A minibinder against a nuclear transport factor 2 family protein

The target was a nuclear transport factor 2 family protein from an Anaerolineales bacterium.

Target sequence: MVRPARPVALMTTPSPLQAAAAFLEAFDNLDWEPFSRAIAPDATIFMPFANVIRRLDGHEQIAAVFQPFFAQVRQQRPGPPYLNLHPLDLTCQQSGHLALVTFHLDDGPIWCRRTLIFEQLQGQWLLIHLHASNMPTIPTPS

Starting binder sequence: MTEKEKKEKVFELAKLLLIAYEVGGISEEDVMDEYRKDLTDKEIEVIRDLVLMFYQQGGLTEERLEKIYEEVKKLN

In silico complex, binder last:
Amino acid sequence: MVRPARPVALMTTPSPLQAAAAFLEAFDNLDWEPFSRAIAPDATIFMPFANVIRRLDGHEQIAAVFQPFFAQVRQQRPGPPYLNLHPLDLTCQQSGHLALVTFHLDDGPIWCRRTLIFEQLQGQWLLIHLHASNMPTIPTPS
Amino acid sequence: MTEKEKKEKVFELAKLLLIAYEVGGISEEDVMDEYRKDLTDKEIEVIRDLVLMFYQQGGLTEERLEKIYEEVKKLN
């Protein structure tokens, strides 16, 4: 028995770059509802939070880390936007229903490398993996 | 500014710099500029250098925050 479904076409992100932009906007605004909705249920995340060493697996582990982080930043800064993310060298490499979106963030002494992997599921590009690493710059005359 | 108030500003700056280094969005320069009315340029530089080092070593603890304040105090 099939229940009648509302059309979901209005919720589609027609390209992986639009999905990445929407995800980053939600992150930048610390907006939990659209942030979590952009993430696939079994997604995995490596974040370079100083006290979070292990990969985060699925929505429960992601929420346990990101919701307190959102609250902490909201307490310390006016916003929105709170983070002012400015992706550099943004690229997309798409293969069928998978898309690899990569970019840098330049924070002076920290060079940030970000990898977002989206999968197209039922007309939506959802985040299935995020890998974030940071490279401290060596203080040298350069 | 009282000693207590200065310590609070040092801790606030240290914690916000750690967030900036973790996420990569918040500009280190903008964060440091917010505190120039309360702290000298040299004090801010010491705080920044120590937070960057501690970020690479697992972040900030109460002990590390106290260490940062002690180093700032040495600047008179």

Binding was never measured; all structures and outcomes described here are computed predictions.

The first mutant had glutamate in place of Lys67, a residue of the binder's fourth helix with no steady target contact. The predicted takeaway was that binding held steady, so the starting design remained the baseline. Glu67 also stayed clear of the target, which probably explains why reversing the charge mattered so little.

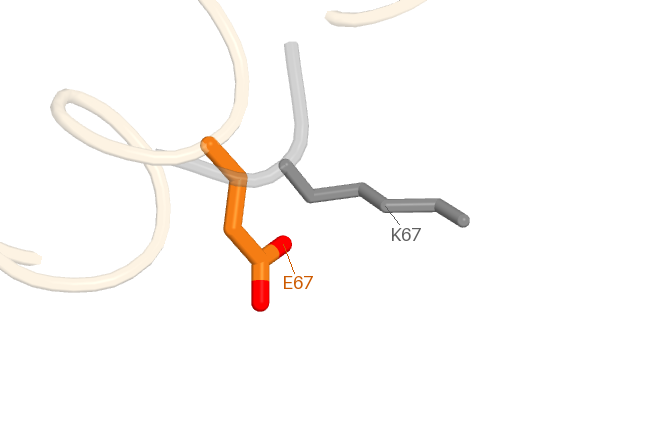
Glutamate in place of binder Lys67, with no target residue near enough to draw; close-ups show old side chains in gray, new ones in orange and target residues in blue. In every panel, a dashed line is a polar contact in that particular model; the text follows the consensus of the predictions, so the two can differ.

The binder was next altered by asparagine in place of Tyr21 and tryptophan in place of Gly25. Tyr21, in the first helix, had rested against target Pro109 and Ile110, its backbone hydrogen-bonded to Asn134. Gly25, in the following loop, had grazed target Leu83, Asn84 and Leu85. The predicted grip was greatly loosened, and the pair was dropped. No reliable binding arrangement emerged. Either the lost aromatic surface or the added bulk in the loop could have been responsible.

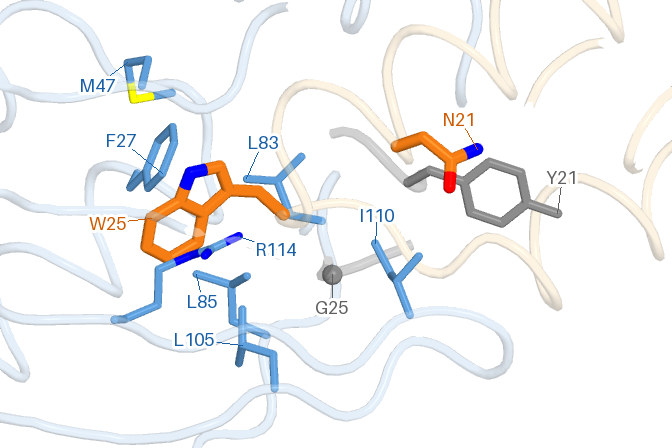
Asparagine in place of binder Tyr21 and tryptophan in place of Gly25, with target Phe27, Leu83, Leu85 and Ile110.

Another mutant had leucine in place of Gly25 and asparagine in place of Ala20, a first-helix residue that had just brushed target Asp107. It was predicted to engage the target less strongly than the baseline did, and was set aside. Its position on the target was again uncertain. Both mutants that enlarged Gly25 had suffered, suggesting limited room there, although each carried a second substitution.

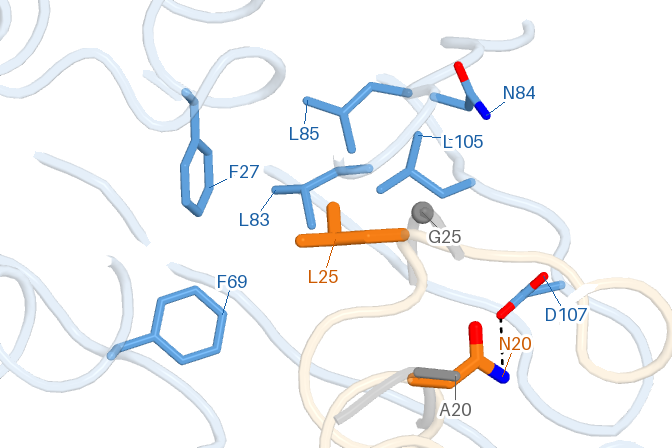
Asparagine in place of binder Ala20 and leucine in place of Gly25, with target Leu83, Asn84, Leu85 and Asp107.

Proline was then put in place of Ser27, a binder loop residue at the fringe of target Asp107. Predicted interaction with the target was essentially unaffected, and the baseline stood. Pro27 made the same faint contact, while binder Ile26 lost its backbone hydrogen bond with target Leu83. Any benefit from a stiffer loop may have been offset by that loss.

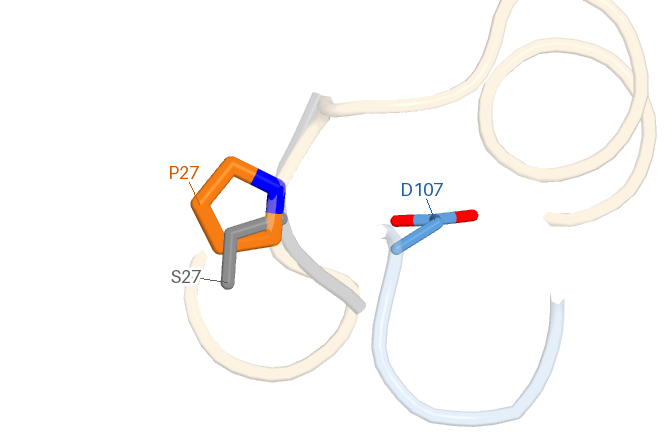
Proline in place of binder Ser27, beside target Asp107.

Next came proline in place of Gly59, which lay in the loop after the binder's third helix and skimmed target Ala50. The prediction: a better binder, which became the baseline. Pro59 settled against target Ala50 and Asn51. Its ring probably supplied contact surface that glycine lacked, and may also have restrained the loop.

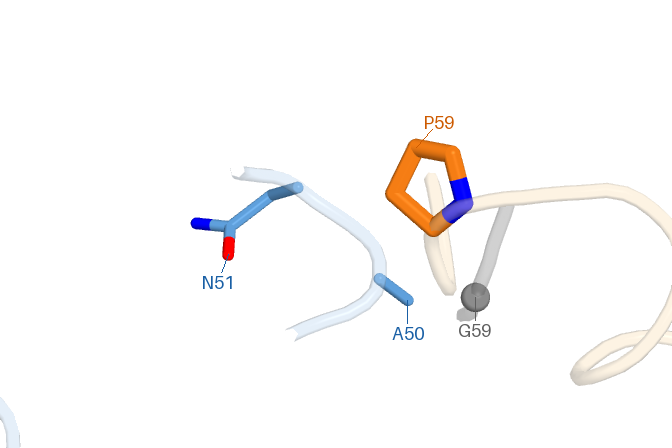
Proline in place of binder Gly59, with target Ala50 and Asn51.

The following mutant had alanine in place of Glu12 and lysine in place of Glu45. Glu12, in the binder's first helix, had a backbone hydrogen bond to target Gln76; Glu45, in the third, had no lasting contact. The takeaway was that predicted binding improved, and both substitutions joined Pro59 in the baseline. Ala12 only grazed Gln76, and Lys45 remained out of contact. Binder Leu16 now leaned on Gln76, and the binder's loop gained a backbone bond from Gly25 to target Asn84 while losing that from Ile26 to Leu83. These shifts did not clearly explain the gain, and neither substitution could be credited alone.

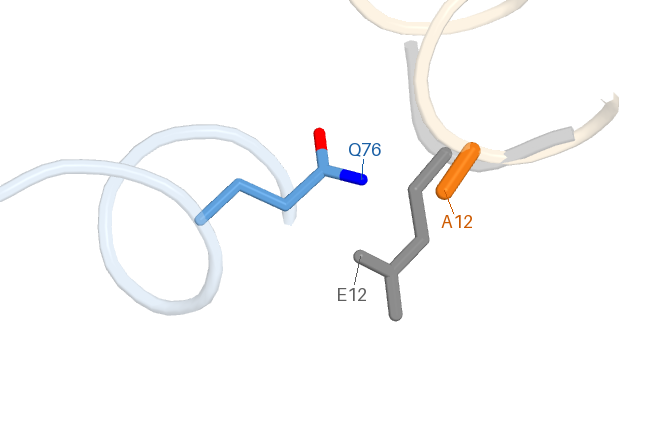
Alanine in place of binder Glu12, beside target Gln76.

The binder was then altered by arginine in place of Tyr21, the residue lying against target Pro109 and Ile110 with a backbone bond to Asn134. Its modelled grip loosened, so tyrosine stayed. Arg21 kept the Pro109 contact and the backbone bond but lost Ile110, and binder Leu52 came away from both Pro109 and Ile110. A flexible, charged side chain apparently supported this nonpolar cluster less well than an aromatic ring, a reading consistent with the earlier asparagine mutant.

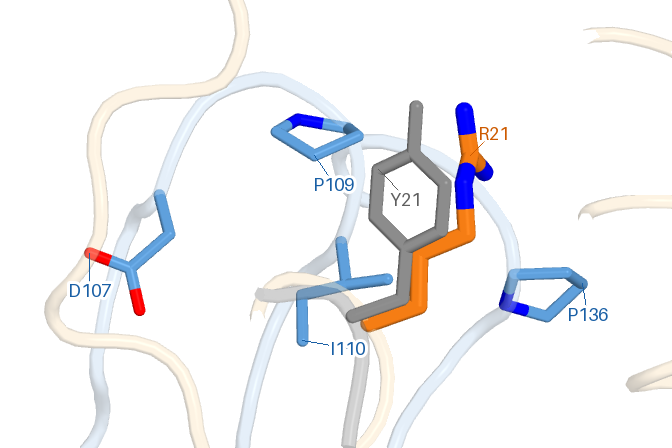
Arginine in place of binder Tyr21, with target Asp107, Pro109, Ile110 and Pro136.

Alanine was tried in place of Val23. This first-helix residue had nestled among target Phe27, Phe49 and Phe69, with a backbone hydrogen bond to Arg114. The mutant engaged the target less strongly than the baseline in the prediction, and was not kept. Ala23 retained only the Phe69 contact. A lone methyl group was probably too small to fill the aromatic pocket.

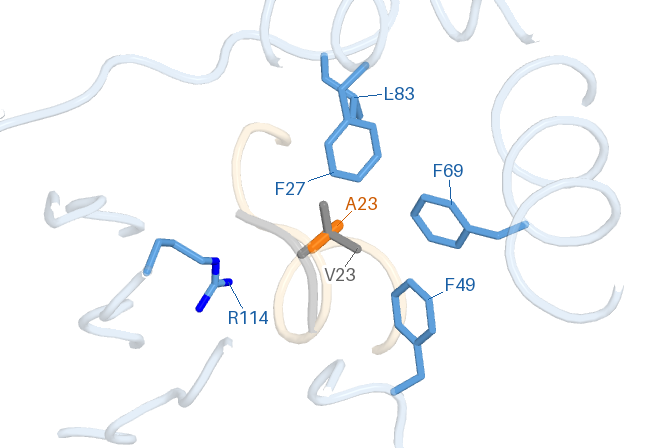
Alanine in place of binder Val23, with target Phe27, Phe49, Phe69 and Arg114.

The next mutant combined alanine in place of Leu18 with asparagine in place of Glu28. Leu18, in the binder's first helix, had lightly touched target Ala50, and Glu28, in the loop, had lain against target Pro109. Under these substitutions, predicted interaction was strongly disfavoured, and both were discarded. Ala18 made no steady contact, while Asn28 hydrogen-bonded to the side chain and backbone of target Asp107. Binder Tyr55 lost its contact with target Ala50 and its bond to the Pro48 backbone. Leu18 may have been bracing Tyr55, although the pairing left the cause open.

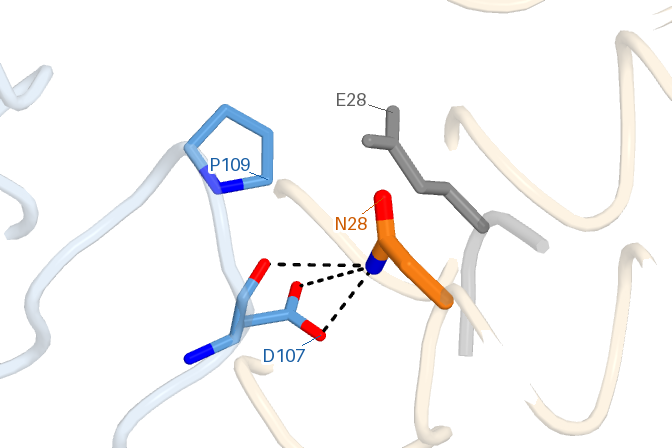
Asparagine in place of binder Glu28, with target Asp107 and Pro109.

Tyrosine was then put in place of Val23, the occupant of the target's phenylalanine pocket, and lysine in place of Tyr55. From the binder's third helix, Tyr55 had contacted target Ala50 and Ile110 and hydrogen-bonded to Asn134 and the Pro48 backbone. The prediction: a far worse binder, leaving the baseline unchanged. The complex could not be modelled with confidence. Tyrosine may have overfilled the pocket, and lysine could hardly reproduce a flat ring tipped with a hydroxyl, but the two effects were not separated.

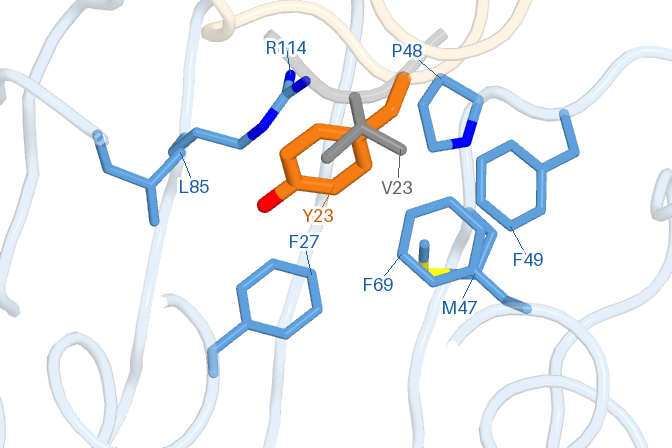
Tyrosine in place of binder Val23, with target Phe27, Phe49, Phe69 and Arg114.

Proline in place of Ser27 was tried again, now alongside Ala12, Lys45 and Pro59. In this baseline the serine had no steady target contact. The takeaway was improved predicted binding, and Pro27 was carried forward. The proline itself only brushed target Arg77, but binder Lys15 and Ile19 gained contact with Gln76, and the Tyr21 backbone bonded to Asp107. The contacts of binder Leu16 with target Gln76 and Val23 with Phe49 lapsed, as did the Gly25 bond to Asn84. Proline probably acted by shaping the loop, and its earlier neutral result suggested that the benefit depended on the rest of the sequence.

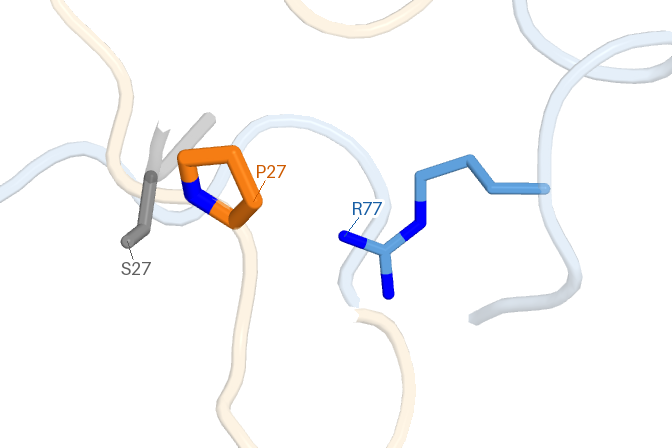
Proline in place of binder Ser27, beside target Arg77.

The binder was next altered by asparagine in place of Ala20 and alanine in place of Leu52. Ala20 had grazed target Asp107, while Leu52, in the third helix, had covered target Pro109 and Ile110. The computed grip was greatly loosened, and neither substitution was retained. Asn20 lay against Asp107 and bonded to its backbone, displacing, it seemed, the contacts of binder Tyr21 with that residue. Ala52 no longer reached the target. The lost nonpolar cover was a plausible cause, but Asn20 had appeared in an earlier weakened mutant and may have shared the responsibility.

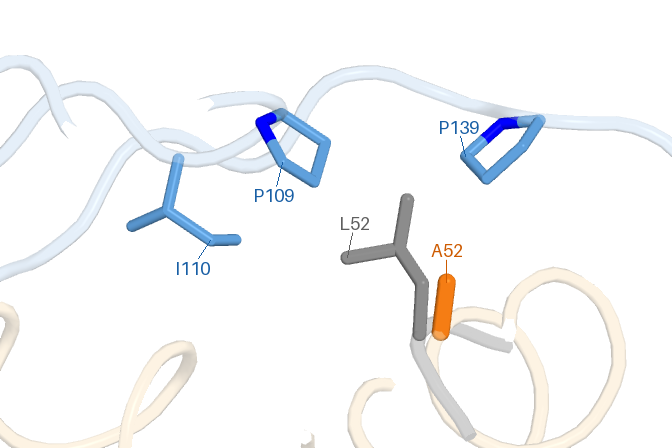
Alanine in place of binder Leu52, with target Pro109, Ile110 and Pro139.

Isoleucine was put in place of Val23, which by now touched target Phe27, Phe69 and Leu83 and still bonded to Arg114 through its backbone. This mutant was predicted to engage the target less strongly than the baseline did, so valine remained. Ile23 kept all these contacts and added Phe49, but binder Tyr21 no longer rested on target Asp107, and Ile26 lost a backbone bond with Asn84. The extra carbon may have nudged its neighbours out of position. Taken with the alanine and tyrosine mutants, this suggested a pocket closely matched to valine.

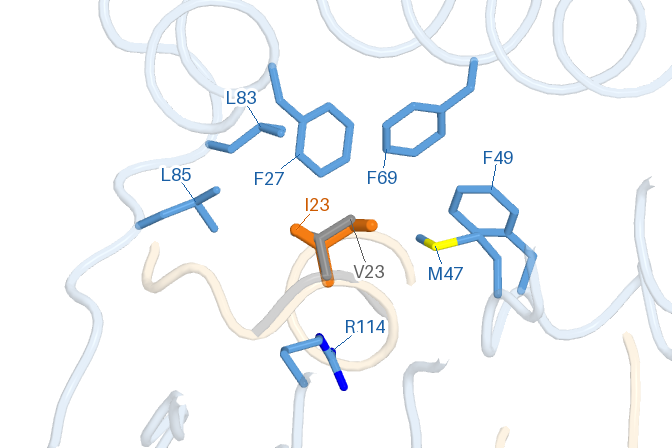
Isoleucine in place of binder Val23, with target Phe27, Phe49, Phe69 and Leu83.

Another mutant had methionine in place of Lys15 and asparagine in place of Gln56. Lys15, in the binder's first helix, had lain along target Gln76, and Gln56, in the third, against target Pro136. Under this pair, predicted interaction was strongly disfavoured, and the baseline was kept. No dependable docking was obtained, so contacts could not explain the result. The lost charge or the shorter reach of asparagine might have mattered.

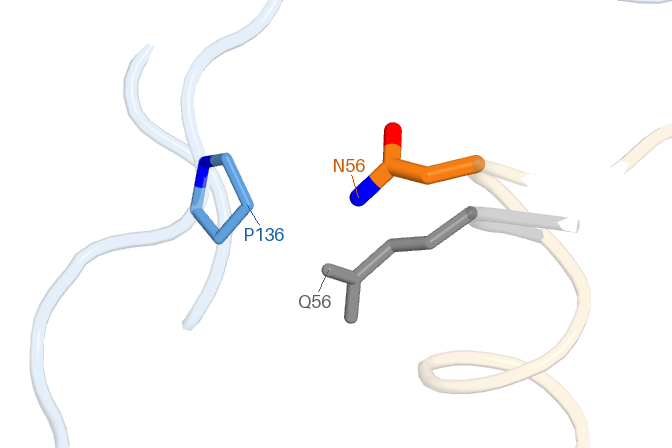
Asparagine in place of binder Gln56, beside target Pro136.

Methionine was then tried in place of Glu28, which in this baseline formed a salt bridge with target Arg77 and rested against Asn84. The prediction: a worse binder, which was not adopted. Met28 lay against target Pro109 instead, binder Lys15 and Ile19 left Gln76, and Tyr21 lost its bond to Asp107. An uncharged side chain could not maintain the salt bridge, which may have helped position the loop. The earlier mutant with Asn28 had also lacked this charge, though the bridge was then absent from the baseline.

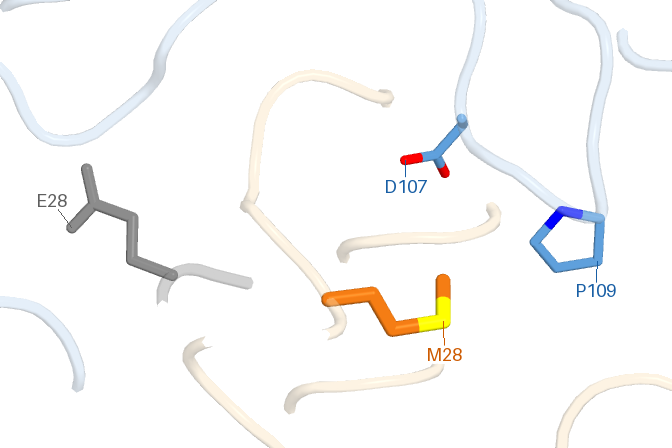
Methionine in place of binder Glu28, with target Asp107 and Pro109 and the old binder superimposed on the new pose.

Lysine was put in place of Leu16, a first-helix residue of the binder that had leaned on target Arg77. The takeaway was that predicted binding held roughly steady, and leucine was retained. Lys16 lay against target Gln76, from which binder Lys15 and Ile19 withdrew. Ile19 also left Val73, while binder Leu18 gained target Ala50 and Ile26 gained Arg77 and Leu83. The gains and losses apparently balanced.

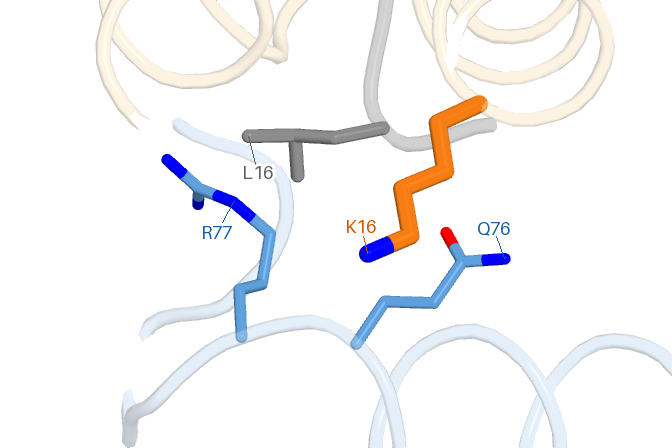
Lysine in place of binder Leu16, with target Gln76 and Arg77.

The best design overall thus carried alanine in place of Glu12, proline in place of Ser27, lysine in place of Glu45 and proline in place of Gly59. It was predicted to bind far better than the starting design, with a confidently modelled interface.

Final binder sequence: MTEKEKKEKVFALAKLLLIAYEVGGIPEEDVMDEYRKDLTDKEIKVIRDLVLMFYQQGPLTEERLEKIYEEVKKLN

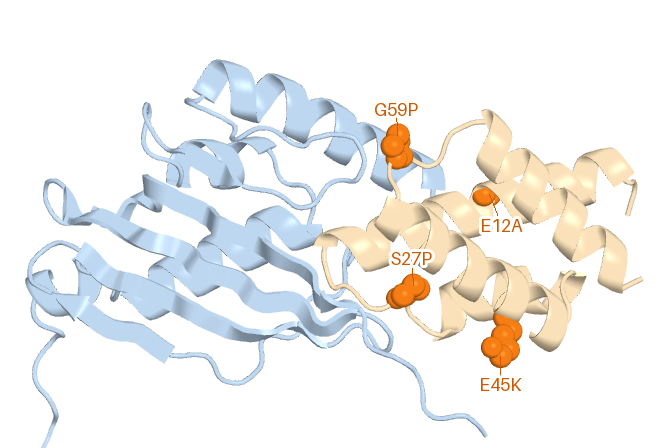
The final complex, with the target in pale blue, the binder in pale orange and side chains that differ from the start as orange spheres.

For this target, the predictions favoured closely fitting nonpolar side chains framed by hydrogen bonds. Binder position 23 wanted valine in the pocket of target Phe27, Phe69 and Leu83. Position 21 suited an aromatic ring over target Pro109 and Ile110, and position 28 an acidic side chain facing Arg77. Paired substitutions suggested, less firmly, keeping Leu52 on Pro109 and Ile110, and Tyr55 between Ala50 and Ile110, bonded to Pro48 and Asn134. Binder Ile19, against the target helix bearing Phe69 and Val73, and Glu22, against Phe49 and bonded to the Ala50 backbone, also carried the interface but were never varied.

The predictions further favoured loop prolines at binder position 59 and, in the later background, 27, along with Ala12 and Lys45 as a pair. Positions 16 and 67 each tolerated a change in charge. The changes to avoid were shrinking or enlarging Val23, putting arginine at 21 and neutralising Glu28. On the evidence of pairs alone, it also appeared safer to keep positions 20 and 25 small and to leave Lys15, Leu18 and Gln56 intact.